Side-chain swaps in a nanobody against a Rap1a domain protein

A proline at the start of a helix marked one end of the site on the target, a Rap1a immunity protein domain-containing protein from Comamonadaceae. Structures and binding effects alike came from a prediction model, and none was measured.

Target sequence: MKHPPTLTHLFKTTAWLLATTLCTAHAMSLRELQALSQSEPQGENYANYYLAGVMEGAMEAHLKDARHGARPTLCLSGRAPPPTMARRLLDAELQRHPDVYEADMPVQLVLTNALAASYPCK

Starting nanobody: EVQLVESGGGLVQAGGSLRLSCAASGFDLEDGETTWYRQAPGKEREWVAAIGITDRIKYADSVKGRFTISRDNSKNTVYLQMNSLKPEDTAVYYCNVNIITTTFHMDEYWGQGTQVTVSS

Modelled complex:
């Protein structure tokens, strides 16, 4: 009886390498967000959850830059927008600038611009 | 406390119409996604129509062109207008709402259901 090669060890190693490669972070595009939103009934909920996270991250990155002396472009006046505002801001920005945003543009860029437009500094 | 109350079900002849209502209390429907589900006896619950934040609307293929979902924010109510009803539409219809919280959690609420019976 020939010894079988232990494919379990190679499969585990390959699976880990493939998983790490497939998990490379990239910014979700407008096209990808729309595809998520149109999936199954829960897809819109998942898209809105993602948008809320992107908005929170953009606000935190902006506050960090301001603490390090960057000129502020976003002024919240002590009030954080609620999570549902992320979808509203995104949709409003896309309506306001129908010719500016291509489908492969990152959602984070669009939402960051939407925040600056809605919470300007004077 | 959150409540969802469905109403408007009943018995109707094939080709007829019904309008279902899902009235919410304890939160605003405009801040979440509302989905109508239905379940016929002996079958799995299936998705029918959904209306989300900023009035984004989806329909299952089996009801497109016959059913219309809408929301009235002043009454905090979602409607399902069902036209050209078929015996295959006979089911208990359920209202489902999902709302995203600031803690990266979705709160999910279900109504009690309303019976729709379409006679041939």
């Amino acid at each position: 009886m020939k010894h079988p090669p232990t494919l379990t060890h190679l499969f585990k190693t390959t699976a880990w390498l493939l998983a790490t490669t497939l998990c490379t972070a990239h910014a979700m595009s407008l096209r990808e967000l729309q595809a998520l939103s149109q999936s199954e009934p829960q897809g819109e909920n998942y898209a809105n959850y993602y948008l809320a996270g992107v908005m929170e991250g953009a606000m935190e990155a902006h506050l960090k830059d301001a603490r390090h002396g960057a000129r502020p472009t976003l002024c919240l006046s002590g009030r954080a927008p609620p999570p549902t505002m992320a979808r509203r801001l995104l949709d409003a920005e896309l309506q306001r600038h129908p010719d500016v945003y291509e489908a492969d543009m990152p959602v984070q860029l669009v939402l960051t611009n939407a925040l600056a437009a809605s919470y300007p500094c004077k | 406390e959150v409540q969802l109350v469905e109403s408007g079900g009943g018995l109707v002849q094939a080709g007829g119409s019904l309008r279902l209502s899902c009235a919410a209390s304890g939160f605003d429907l405009e801040d979440g996604e509302t989905t109508w589900y239905r379940q016929a006896p002996g079958k799995e619950r299936e998705w029918v129509a959904a209306i989300g934040i900023t009035d984004r609307i989806k329909y299952a293929d089996s009801v497109k062109g016959r059913f219309t979902i809408s929301r009235d924010n002043s009454k905090n109510t979602v409607y399902l207008q069902m036209n050209s009803l078929k015996p295959e539409d006979t089911a208990v219809y359920y209202c489902n709402v999902n709302i995203i919280t600031t803690t990266f959690h979705m709160d999910e609420y279900w109504g009690q259901g309303t019976q729709v019976t379409v006679s041939s």

Residues are numbered sequentially along each chain, not by an antibody scheme. Each round modified the best design so far, called the reference.

With the first swap, D31P in CDR1, predicted affinity rose. The aspartate had formed a salt bridge with target R88, whereas proline only grazed target T84 and R88. Binder E30 took over the bridge, and proline may have helped by stiffening the loop. The swap was kept.

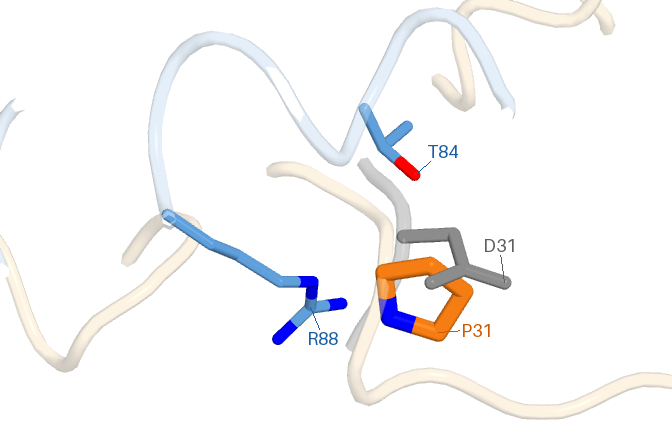
D31P beside target T84 and R88, with the old side chain gray, the new one orange and target residues blue. Throughout, dashed lines are the polar contacts of just the one model drawn; only those that persist from model to model count as bonds in the text.

Round two, I100L in CDR3, improved predicted binding. Leucine retained the packing against target N48 and Y49 and also reached P83. Isoleucine had touched P83 in the starting design, so the benefit may have lain in a subtler fit of shape. This became the reference.

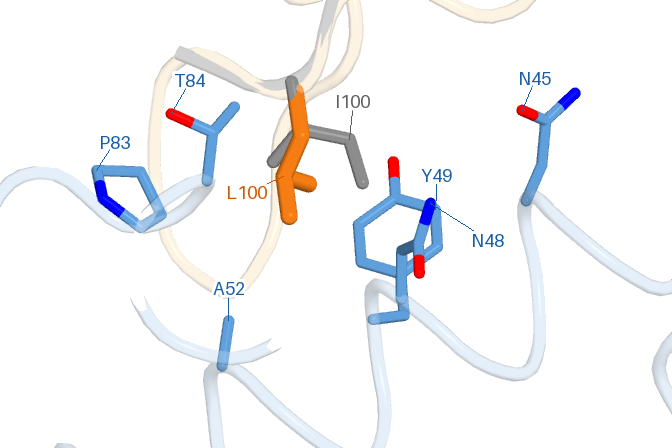
I100L among target N48, Y49 and P83.

Following P31R, the complex showed greatly impaired binding in the model. Proline had rested lightly by target T84 and R88, but the variant could not be placed reliably. Repulsion between the new arginine and target R88 was a plausible cause, and proline stayed.

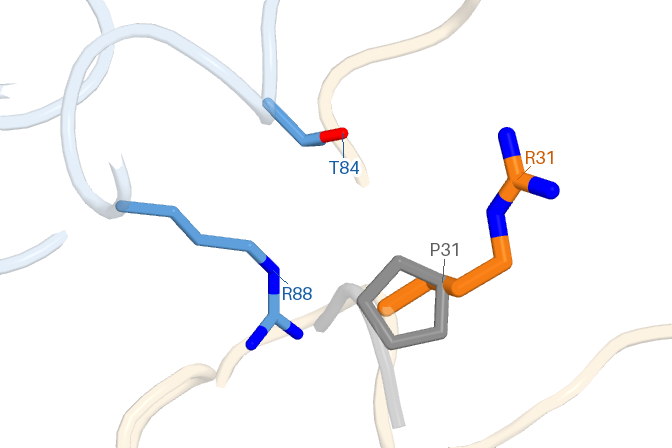
P31R near target T84 and R88.

The I53G and T103I variant, set against the reference, was predicted to be a much weaker binder. In CDR2, I53 had lain against target T84, R87 and R88; in CDR3, T103 had touched target A52 and hydrogen-bonded to E56. No dependable arrangement emerged, and either lost packing or the lost hydroxyl could have been responsible. Both swaps were dropped.

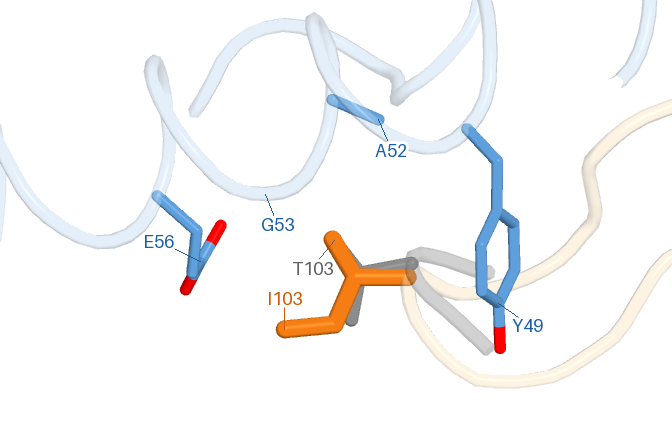
T103I near target A52 and E56.

With R56D and F104L, computed affinity fell steeply. R56 in CDR2 had formed salt bridges with target E44 and D91, while binder F104 only brushed target Y49. An aspartate facing two acids seemed the likelier problem, although the rejected variant gave no trustworthy structure and neither swap was tested alone.

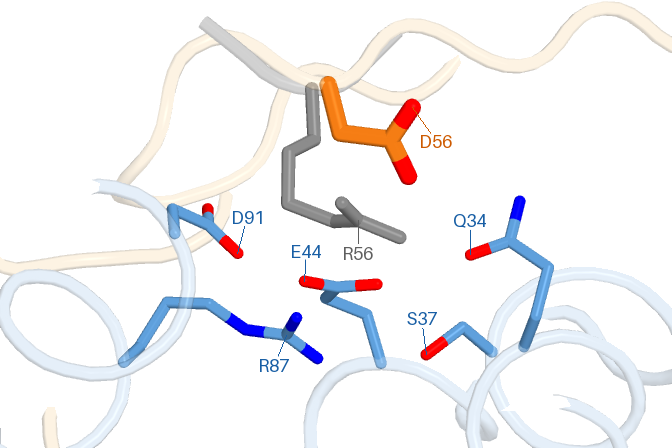
R56D, laid onto the earlier design's pose, near target E44, R87 and D91.

Round six, E30Q in CDR1, severely impaired predicted binding. The neutral amide could not reproduce the glutamate's salt bridge with target R88, which may have mattered in this reference, but the variant's placement was too uncertain to confirm it. E30 stayed.

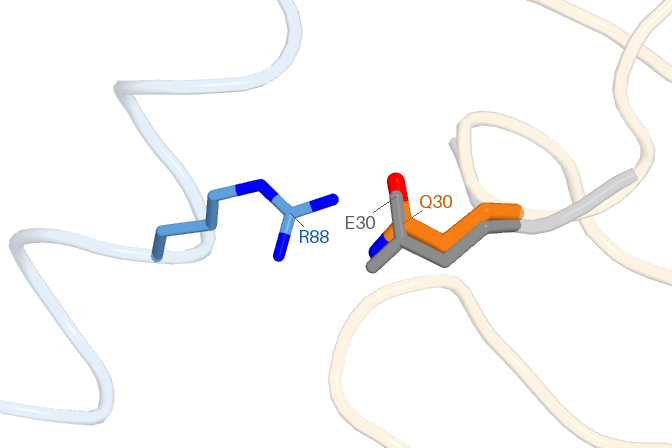
E30Q beside target R88.

Following K58E in CDR2, the modelled complex showed far poorer binding. Lysine had donated hydrogen bonds to the backbone of target S37 and E40, which a carboxylate cannot do. The variant found no convincing position and was discarded.

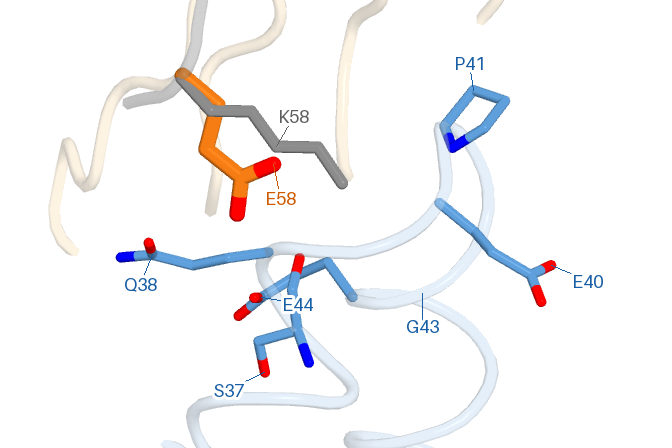
K58E, laid onto the earlier design's pose, near target S37 and E40.

The K58S variant was also predicted to bind far more weakly than the reference, again without a reliable structure. Serine added no negative charge, so the two results suggested that the target backbone called for lysine's reach, its positive charge or both. K58 was retained.

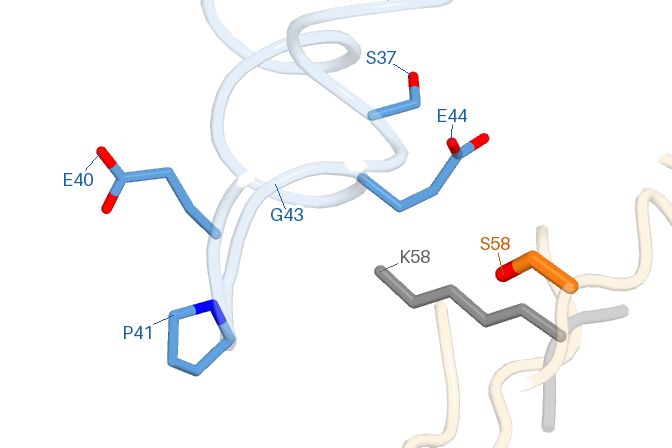
K58S near target S37, E40 and P41.

With E33Q in CDR1 and T54N in CDR2, predicted affinity increased. Glutamine removed a negative charge beside target E44 and hydrogen-bonded to the backbone of target P41. Asparagine preserved threonine's hydrogen bond to target D91 and added one to R88. Binder T35 and A50 also settled against target P41. Relief of repulsion probably contributed, but the credit belonged to the pair, and both were carried forward.

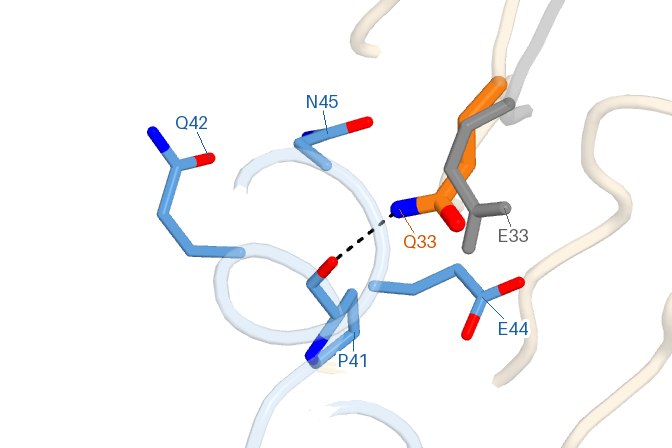
E33Q among target P41, E44 and N45.

Round ten, R56K with L100T, weakened computed binding sharply. Lysine kept the salt bridges to target E44 and D91 but lost arginine's packing against R87. Threonine still touched target Y49 but gave up leucine's contacts with P83 and T84. Conserving charge was apparently not enough when packing thinned, and the reference stood.

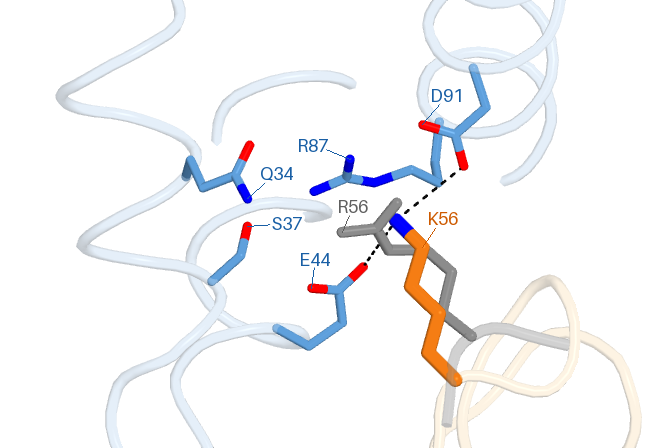
R56K near target E44, R87 and D91.

Following Q33R and N54S, the complex showed reduced binding in the model. Arginine held the backbone bond to target P41 but lost contact with N45, while serine held the bond to target D91 but let go of R88. Binder T35 and A50 also drew away from target P41. Any of these losses may have counted, and neither swap was kept.

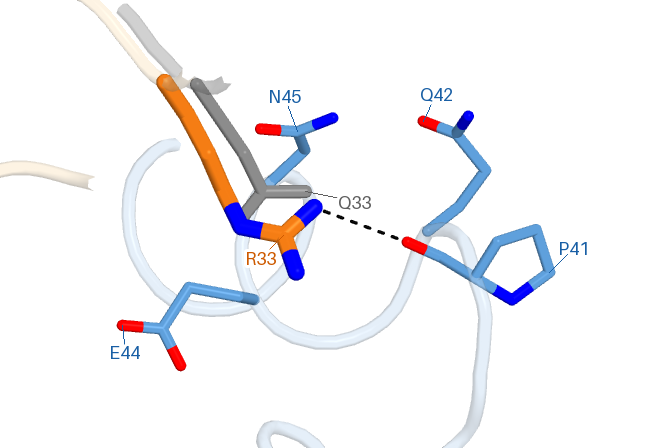
Q33R among target P41, E44 and N45.

The Q33I and I53T variant was a far weaker predicted binder than the reference. Isoleucine could not make glutamine's hydrogen bond to target P41, and threonine offered less nonpolar surface to target N48, T84 and R87. Without a credible structure these explanations remained conjecture, and the pair was set aside.

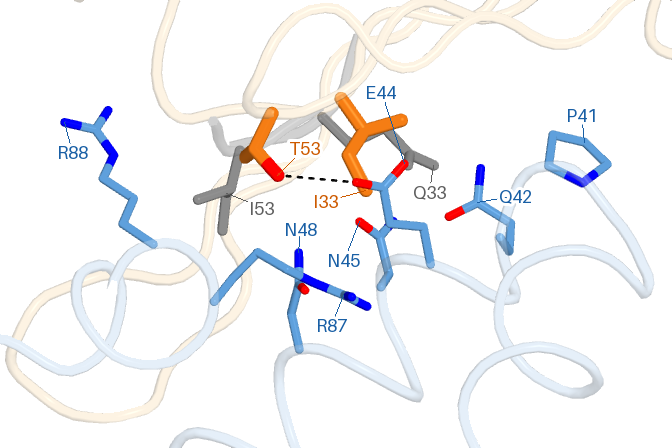
Q33I and I53T near target P41, E44, N48 and R87.

With E30R and F104Q, predicted affinity stayed about where it was. Arginine made no lasting contact in place of the salt bridge to target R88. Glutamine kept the bond from its own backbone to target Y49 but lost the ring's packing against A52, E56 and P83, perhaps offset by binder T103 meeting the first two. The bridge thus looked dispensable here, leaving the E30Q result poorly explained. The reference was unchanged.

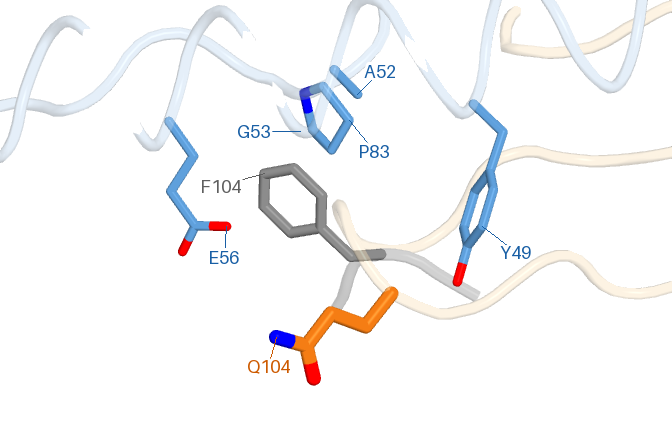
F104Q near target Y49, A52, E56 and P83.

Round fourteen, Q33R with L100I, impaired modelled binding. Isoleucine exchanged a contact with target T84 for one with N48. Arginine again lost target N45, and binder T35 and A50 again left target P41. The repetition cast suspicion on arginine, though it was never tested alone, and both swaps were rejected.

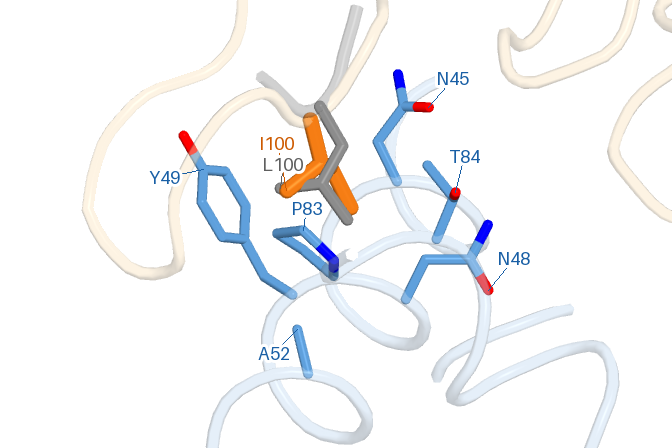
L100I among target N48, Y49, P83 and T84.

Following P31N and T35V, both in CDR1, the complex showed improved predicted binding. Asparagine packed against target T84, which proline had only skimmed. Valine kept threonine's contact with target P41, presenting a methyl in place of a hydroxyl, plausibly a better match for that nonpolar ring. Binder K58 gained a bond to the backbone of target Q38, while binder E30 lost its salt bridge. The swaps were kept together, their separate shares unknown.

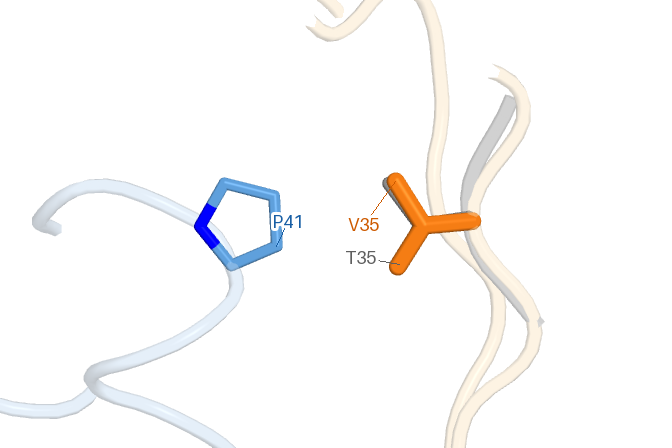
T35V beside target P41.

This design was the best overall, with far stronger predicted binding than the start. It carried D31N, E33Q, T35V, T54N and I100L.

Final nanobody: EVQLVESGGGLVQAGGSLRLSCAASGFDLENGQTVWYRQAPGKEREWVAAIGINDRIKYADSVKGRFTISRDNSKNTVYLQMNSLKPEDTAVYYCNVNILTTTFHMDEYWGQGTQVTVSS

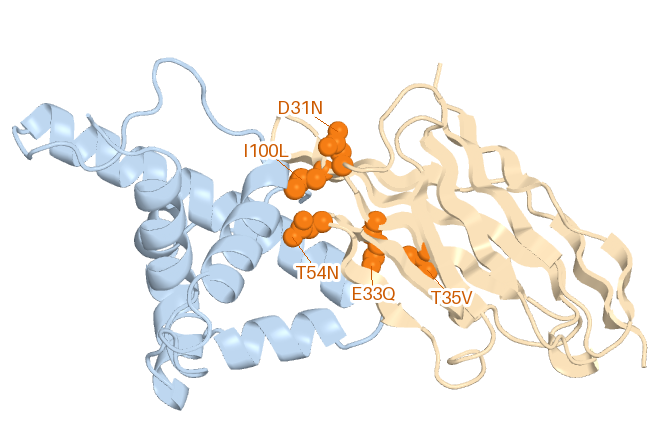
The final complex, with the target pale blue, the binder pale orange and side chains that differ from the start as orange spheres.

The predictions favored a binder that surrounded target P41 with nonpolar V35, W47 and A50, placed neutral, hydrogen-bonding Q33 beside target E44, and reached the target backbone around S37 with the long, positive K58. Along the target helix bearing T84, R87, R88 and D91, they favored binder I53 for packing, N54 for hydrogen bonding and R56 for bridging target E44 and D91. Leucine at binder position 100 suited the patch formed by target Y49 and P83.

They disfavored arginine at binder position 31, glutamate or serine at 58 and, for unclear reasons, glutamine at 30. On the less certain evidence of paired swaps, they also argued against a charge or isoleucine at 33, an acid or lysine at 56, and smaller side chains at 53, 54 and 100.